# Antibody side chains at the surface of a PqqD family protein

The target is a PqqD family protein from Sphingomonas sp.: MPLLGRPGTTREGRNRMLALSSRVVRAHEPLSTEVHGETIMMDSQLGRYVNLDGVATAIWRELAEPIDVATLCDRLQARYAGDSETIRRDVLAFAAQLIENGLVRELD

The starting binder is an antibody Fv: VH: EVQLVESGGGLVQPGGSLRLSCAASGFSFGLYSIHWVRQSPGKGLEWVARIAVYDGNTRYADSVKGRFTISADTSKNTAYLQMNSLRAEDTAIYYCSRSTPFFSHGLAYWGQGTLVTVSS VL: DIQMTQSPILLSASVGDRVTITCRASQDIGNILAWYQQRTNGSPRLLIYSASTLQSGVPSRFSGSRSGTDFTLTISSLQPEDIADYYCQQKLSGLFTFGAGTKVEIK

Structure prediction before any mutation:
Amino acid sequence: MPLLGRPGTTREGRNRMLALSSRVVRAHEPLSTEVHGETIMMDSQLGRYVNLDGVATAIWRELAEPIDVATLCDRLQARYAGDSETIRRDVLAFAAQLIENGLVRELD
Amino acid sequence: EVQLVESGGGLVQPGGSLRLSCAASGFSFGLYSIHWVRQSPGKGLEWVARIAVYDGNTRYADSVKGRFTISADTSKNTAYLQMNSLRAEDTAIYYCSRSTPFFSHGLAYWGQGTLVTVSS
Amino acid sequence: DIQMTQSPILLSASVGDRVTITCRASQDIGNILAWYQQRTNGSPRLLIYSASTLQSGVPSRFSGSRSGTDFTLTISSLQPEDIADYYCQQKLSGLFTFGAGTKVEIK
Repeated sequence: MPLLGRPGTTREGRNRMLALSSRVVRAHEPLSTEVHGETIMMDSQLGRYVNLDGVATAIWRELAEPIDVATLCDRLQARYAGDSETIRRDVLAFAAQLIENGLVRELD
Repeated sequence: EVQLVESGGGLVQPGGSLRLSCAASGFSFGLYSIHWVRQSPGKGLEWVARIAVYDGNTRYADSVKGRFTISADTSKNTAYLQMNSLRAEDTAIYYCSRSTPFFSHGLAYWGQGTLVTVSS
Repeated sequence: DIQMTQSPILLSASVGDRVTITCRASQDIGNILAWYQQRTNGSPRLLIYSASTLQSGVPSRFSGSRSGTDFTLTISSLQPEDIADYYCQQKLSGLFTFGAGTKVEIK
């Protein structure tokens, strides 16, 4: 729960859970650098640095263009050793945190 | 629940070898990094090594580089620390730890620790 | 090499006091700093990460702040269960460094 720990909350206070069919994309392009496969970025909306681990860095790269969560999970599963249900749960929670913090937006 | 359980500690002579294990459960082992952190008697915490299980990348503290090897077996959800050429200053409680997911550099999950004593 | 200078080494305070522990990094690390609590015979427990973000399940009397390379852990009202050692920890280039620790005791 690194970004406040409230999954499923939309920006406008509506209590809506992300689904595998949800489409998401970066809301902004913060200044960032990669160090040893991890990302350090300045989040201008929070006014602080954000450190993404190696898997989160891979997710962030995919979010440069719109993608549904199911496709994102399939790509991670093709790339990393992990249980598909755990990947889906973790990616949904991560995407919700990114939306809550204004780094990612959900498309209609 | 995320759990990390260390084992394999014990008494070993200087110059000897020992292998520690960290059995992980409650999370997708192949998506995270596993760390070893040690604490010598009367001293603070010292980071030892990390493996990014998702890509196999490893990092080591200078104090152990060339002597210790971190590895992971995703089929057993277990990380290992192979300790060779042990010295008296390696005597410590060794903790296994995992970072918070995705956004953080913090070590949020810790095992109970396993004691390694290097003495003749 | 990054060094983390943690002060004080020993802090004695009364229940209810505001307690402040400081770490200084030898170079710019941004806000990539964590604070840990370790009670006697216990494993370390993450309190704060990213300099100021409270870890889930940590009491709200704990807070963290950053001014340049100076980082502060504050306990707004010290409780008996807060008797512990406290460590800061930074990460740079995939390497982790802990401060030397601060022992907090009730006096």

H: and L: mark the antibody's heavy and light chains, and unprefixed residues belong to the target. Numbering is sequential along each chain. All structures and binding outcomes here are predictions from modelled interfaces, not measurements.

The site combines strand residues E38, I40 and R48 to L52 with helical surfaces around V55, D90 and F94. CDR-H3 lies in the middle, forming backbone hydrogen bonds with N51 and D53. CDR-H1 and CDR-H2 meet V55 and Y80, while CDR-L1 sits beside Y49.

1. The first design is H:S104V + L:I32F. The CDR-H3 serine shares a backbone hydrogen bond with N51, which the CDR-L1 isoleucine only grazes. By the model, this design is more likely to bind than the start. Valine keeps the bond and packs against N51 and D53, while phenylalanine covers I40, Y49, V50 and N51. Fuller coverage of the strand surface probably helps, though either substitution could be responsible. Both carry forward.

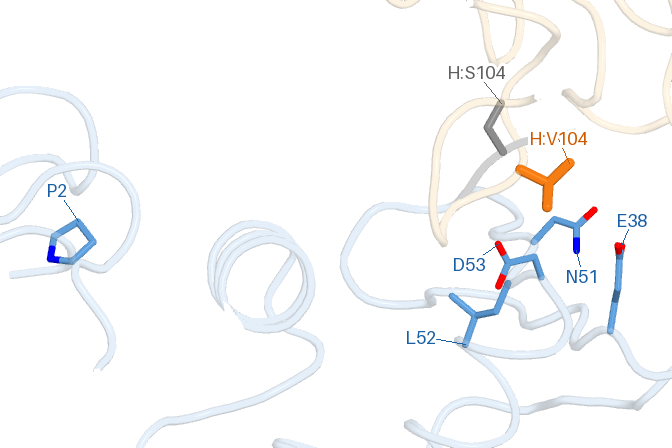
H:S104V near N51, L52 and D53, with the old side chain gray, the new one orange and target residues blue. The close-ups each come from a single predicted structure, whose polar contacts are dashed; some don't hold up in repeat predictions, and the text doesn't count them.

2. In H:S28K + H:Y54D, the CDR-H1 serine rests on T86, and the CDR-H2 tyrosine hydrogen-bonds to the G54 backbone while packing against G54, V55 and Y80. The model finds binding far less likely than for the best design so far, and no reliable pose emerges. Replacing a well-packed ring with a short acid near D53 is a plausible cause, but the lysine may contribute.

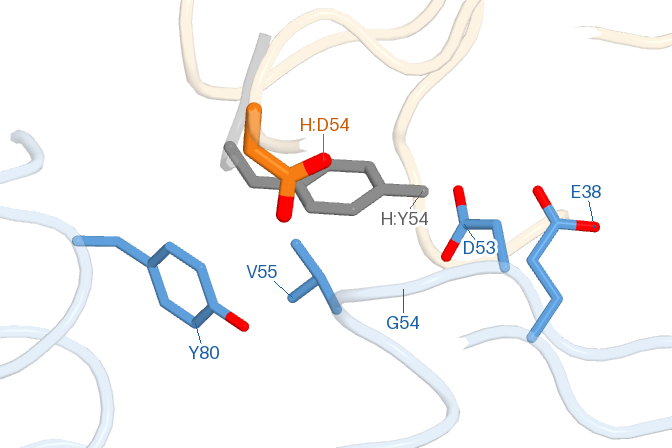
H:Y54D with D53, G54, V55 and Y80.

3. H:F103V + H:V104L changes two CDR-H3 neighbors. Phenylalanine contacts V50, L52, F94, Q97 and L98, and valine lies against N51 and D53. Predicted binding becomes less likely. Both replacements make only glancing contact, and the hydrogen bonds from H:104 to N51 and from H:F102's backbone to D53 are affected, as is L:F32's packing on I40 and V50. New CDR-H1 hydrogen bonds to T86, I87 and R89 apparently cannot offset a poorly seated CDR-H3.

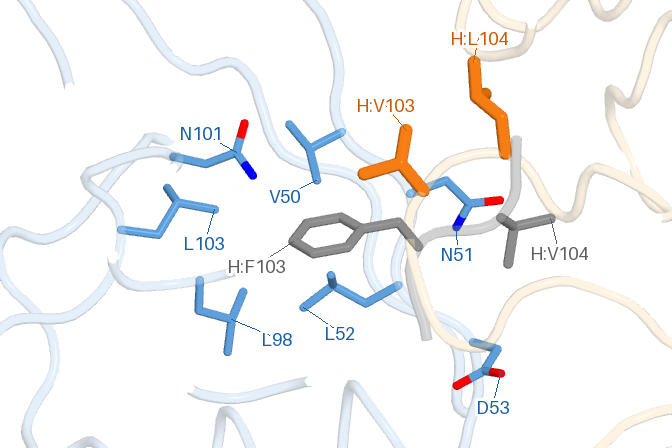
H:F103V + H:V104L with V50, N51, L52, D53 and L98.

4. H:F103L alone replaces the ring in that largely hydrophobic patch. The design is about as likely to bind, by the model. Leucine packs steadily only against Q97, so the contacts do not explain the tolerance, but an aromatic ring seems dispensable. Phenylalanine stays.

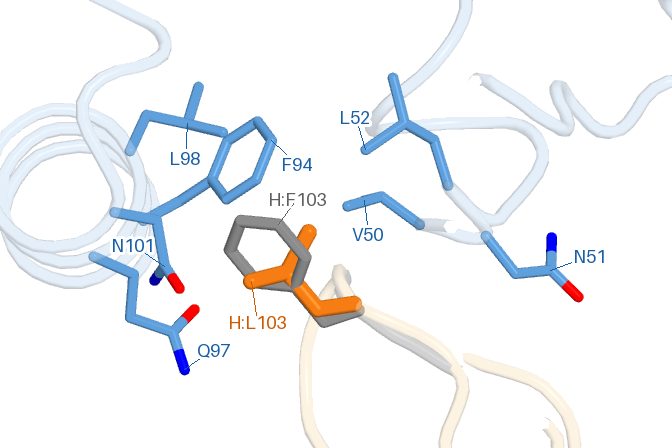
H:F103L with V50, L52, F94, Q97 and L98.

5. H:S28D + H:L31I alters CDR-H1, where serine meets T86 and leucine packs against V55 and Y80. The modelled chance of binding falls sharply, with no dependable pose. Aspartate may be repelled by D90, or isoleucine's branch near the backbone may fit badly. The pair cannot distinguish these possibilities.

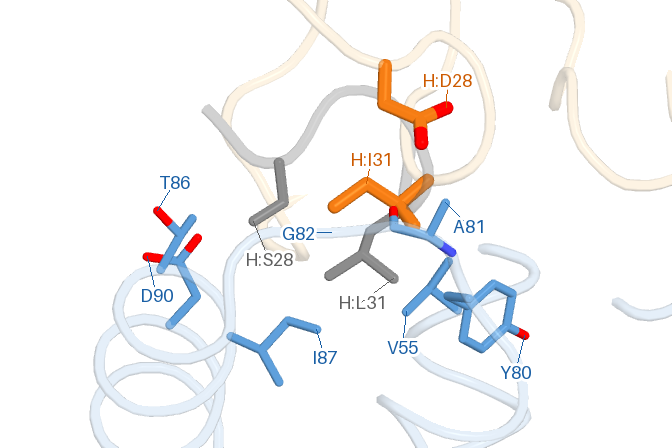
H:S28D + H:L31I with V55, Y80, T86, I87 and D90.

6. H:S28G removes the side chain resting on T86. The model rates binding about equally likely. Glycine hardly reaches T86, suggesting that the serine side chain adds little, although charged replacements could still do harm. Serine is retained.

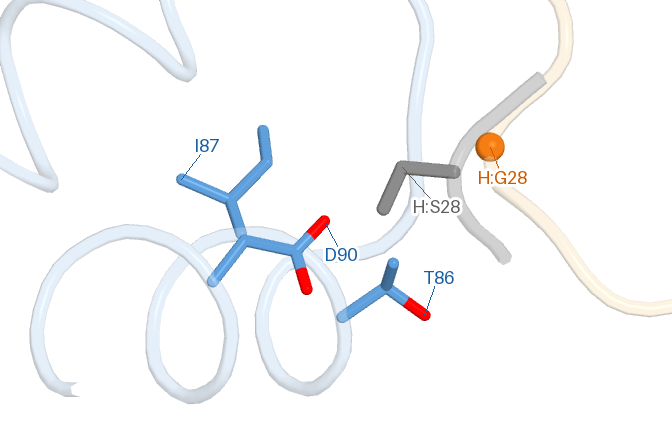
H:S28G with T86, I87 and D90.

7. H:G26K + H:F103Y replaces a CDR-H1 glycine with no stable contact and the ring lying between V50 and L98. The predicted likelihood of binding is essentially unchanged. Lysine finds no partner, while tyrosine keeps the ring's packing except against L98. The patch seems to accept an added hydroxyl. Neither substitution is kept.

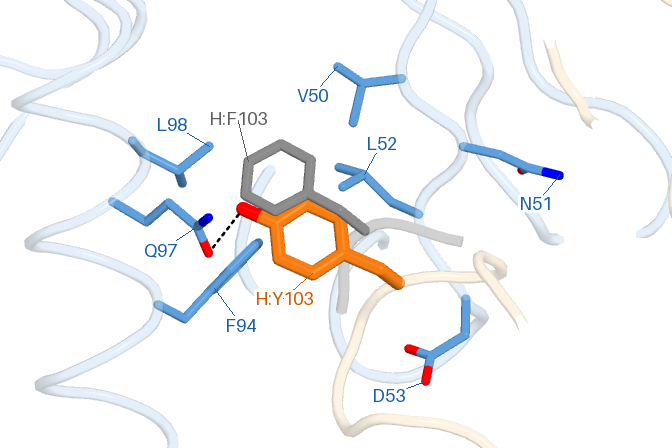
H:F103Y with V50, L52, F94, Q97 and L98.

8. H:G26R + H:R50Y changes the same glycine and a CDR-H2 arginine that forms a salt bridge with E38. Binding is about as likely as before, by the model. Neither new residue holds a contact, so the salt bridge appears to be worth little. The best design so far stands.

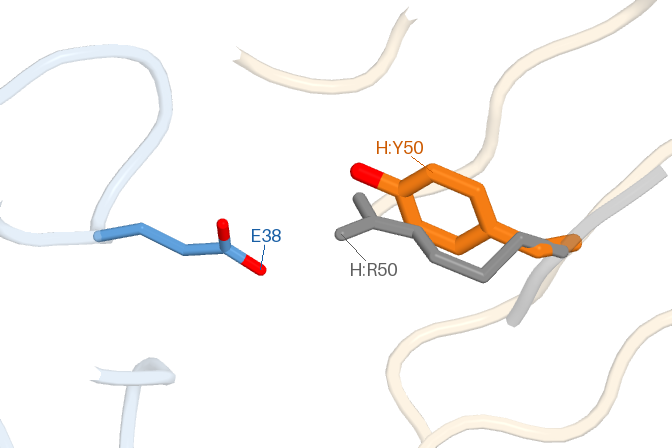
H:R50Y with E38.

9. H:F103N + L:S93R replaces the ring in the hydrophobic patch and a CDR-L3 serine that brushes H36. The model makes this design less likely to bind. Asparagine only skims Y49, V50 and N51, and arginine has no steady partner. The pose shifts, gaining CDR-H1 hydrogen bonds but costing H:F102 its bonds to D53 and its packing on A56. A small polar residue probably suits the patch poorly, though its effect is not isolated.

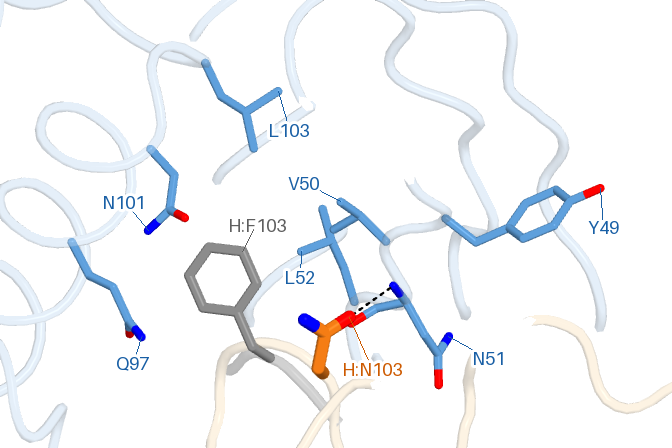
H:F103N with Y49, V50, N51, L52 and Q97.

10. L:N31L replaces a CDR-L1 asparagine that hydrogen-bonds to the Y49 backbone. Binding is less likely, by the model. Leucine packs against Y49 but has no polar side-chain group, which suggests that the hydrogen bond matters more than hydrophobic contact here.

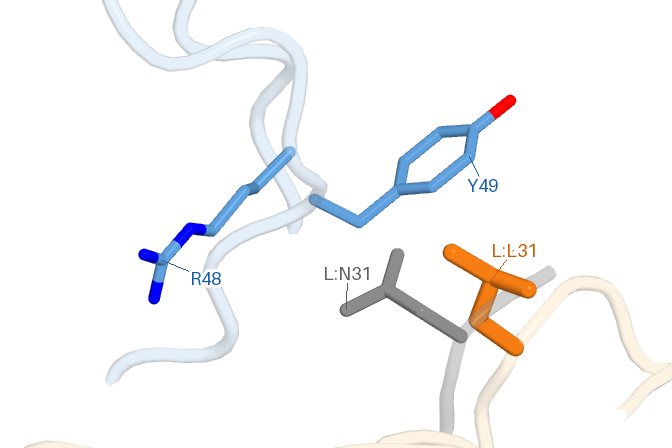
L:N31L with R48 and Y49.

11. H:R50S changes only the arginine paired with E38. The model sees no appreciable difference in the chance of binding. Serine makes no lasting contact, again implying a dispensable salt bridge, perhaps because water competes for both charges. Arginine remains.

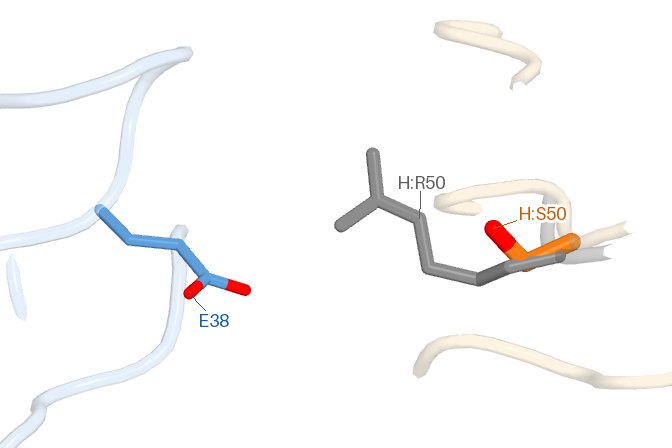
H:R50S with E38.

12. In H:G30Y + H:F102M, the CDR-H1 glycine grazes Y80 and A81. The CDR-H3 phenylalanine packs against A56, I59, D90 and F94 while its backbone bonds to D53. This design is far less likely to bind, by the model, and cannot be placed with confidence. Flexible methionine may be a poor replacement for the ring, or tyrosine may crowd the space glycine left.

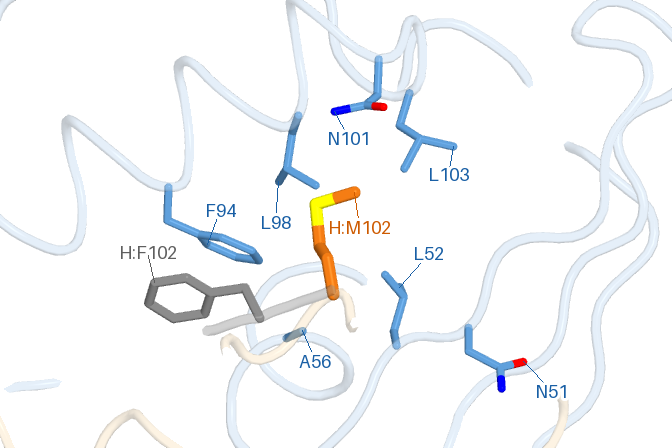
H:F102M with L52, A56, F94 and L98.

13. L:N31D + L:F32Y alters the asparagine bonded to Y49 and the ring covering I40, Y49, V50 and N51. The prediction shifts toward less likely binding. Aspartate loses steady contact, and tyrosine packs only against N51. Like leucine, aspartate lacks asparagine's side-chain hydrogen-bond donor, which could explain both results, though the new hydroxyl may also interfere.

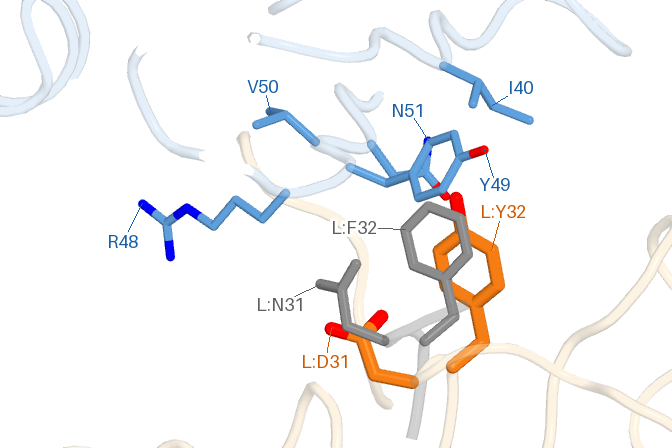
L:N31D + L:F32Y with I40, Y49, V50 and N51.

14. H:P101G replaces a CDR-H3 proline that lightly touches D53. By the model, binding becomes more likely. Glycine touches D53 just as lightly, and H:F102 loses one of its bonds to that residue. The H:G26 backbone now bonds to R89, and H:S28 to the T86 and I87 backbones. These bonds also appeared in designs 3 and 9, so they alone cannot explain the gain. Glycine's flexibility may let the loop settle better. It carries forward.

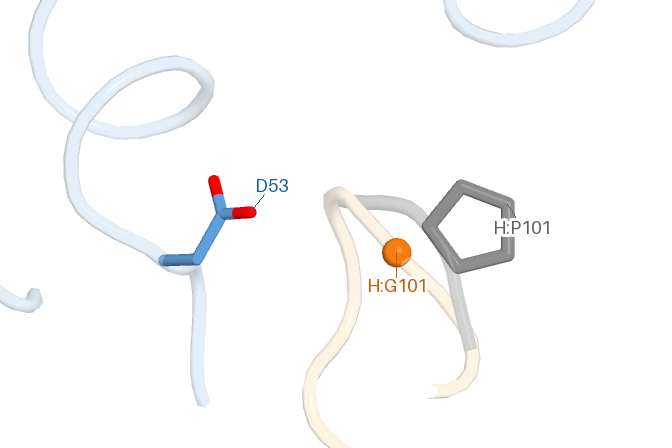
H:P101G with D53.

15. H:G101F + H:V104S replaces that glycine beside D53 and the valine packed against N51, L52 and D53. The model judges binding less likely than for design 14. Phenylalanine reaches D90, A93 and F94, but serine keeps only its backbone bond and packing with N51, and H:F103 loses L98. The added ring may displace the loop, or valine's packing may be missed.

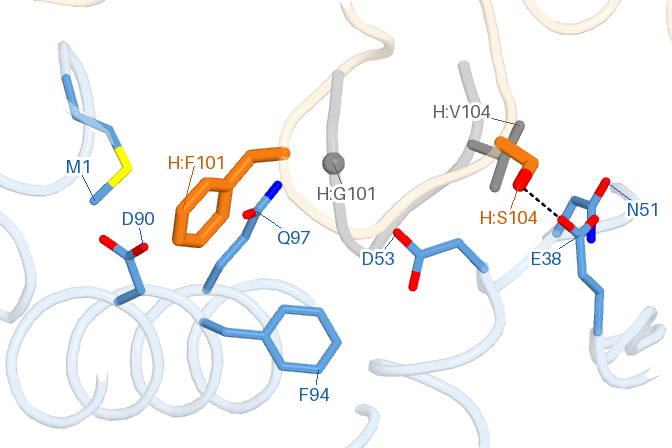
H:G101F + H:V104S with N51, D53, D90 and F94.

16. L:T53S + L:K91H changes a CDR-L2 threonine with no stable contact and a CDR-L3 lysine that now only grazes N51. This design is more likely to bind, by the model, and both substitutions are kept. Serine brushes R48 and histidine holds no contact, while H:S28 loses a backbone bond to D90 and L:F32 no longer packs against I40. The contacts do not account for the improvement.

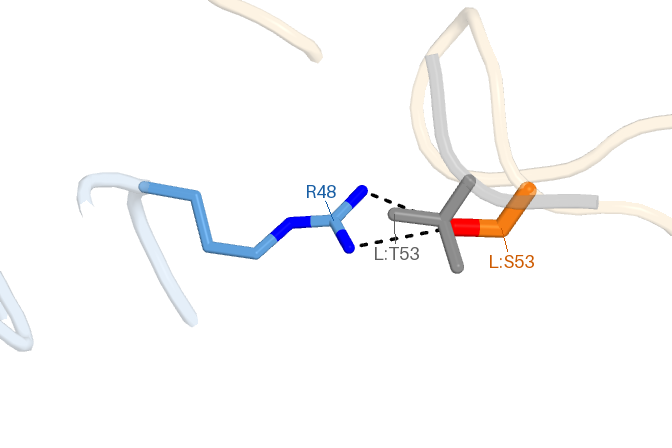
L:T53S with R48.

The best design overall is design 16, carrying H:P101G + H:S104V + L:I32F + L:T53S + L:K91H: VH: EVQLVESGGGLVQPGGSLRLSCAASGFSFGLYSIHWVRQSPGKGLEWVARIAVYDGNTRYADSVKGRFTISADTSKNTAYLQMNSLRAEDTAIYYCSRSTGFFVHGLAYWGQGTLVTVSS VL: DIQMTQSPILLSASVGDRVTITCRASQDIGNFLAWYQQRTNGSPRLLIYSASSLQSGVPSRFSGSRSGTDFTLTISSLQPEDIADYYCQQHLSGLFTFGAGTKVEIK

Its interface is predicted with confidence, and the model finds it far more likely to bind than the start.

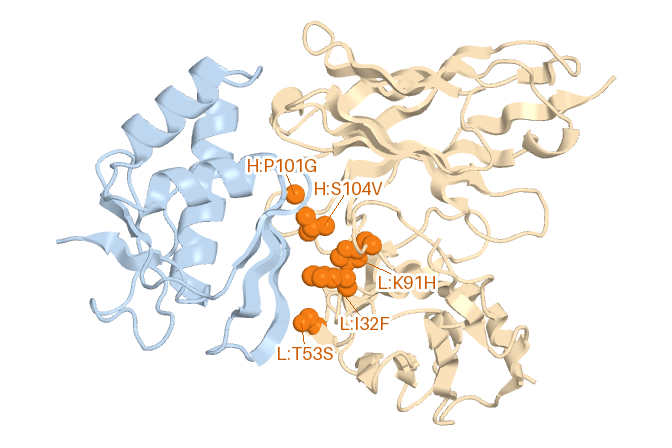
The final complex, with the target pale blue, the binder pale orange and side chains that differ from the start as orange spheres.

The predictions favor a CDR-H3 that bonds backbone to backbone with N51 and D53. They favor glycine at H:101, phenylalanine at H:102 against A56 and F94, a large hydrophobic or aromatic residue at H:103 near L52 and Q97, and valine at H:104. Along the strand, they favor a hydrogen-bond donor at L:31 for the Y49 backbone, with phenylalanine beside it at L:32. H:L31 and H:Y54 cover V55 and Y80 and are best preserved, although each was changed only as part of a pair. The salt bridge from H:R50 to E38 looks optional.

The clearest substitution to avoid is a purely hydrophobic one at L:31. Paired substitutions also argue, less firmly, against charge at H:28 or H:54, bulk at H:30 or H:101, methionine at H:102, and small side chains at H:103.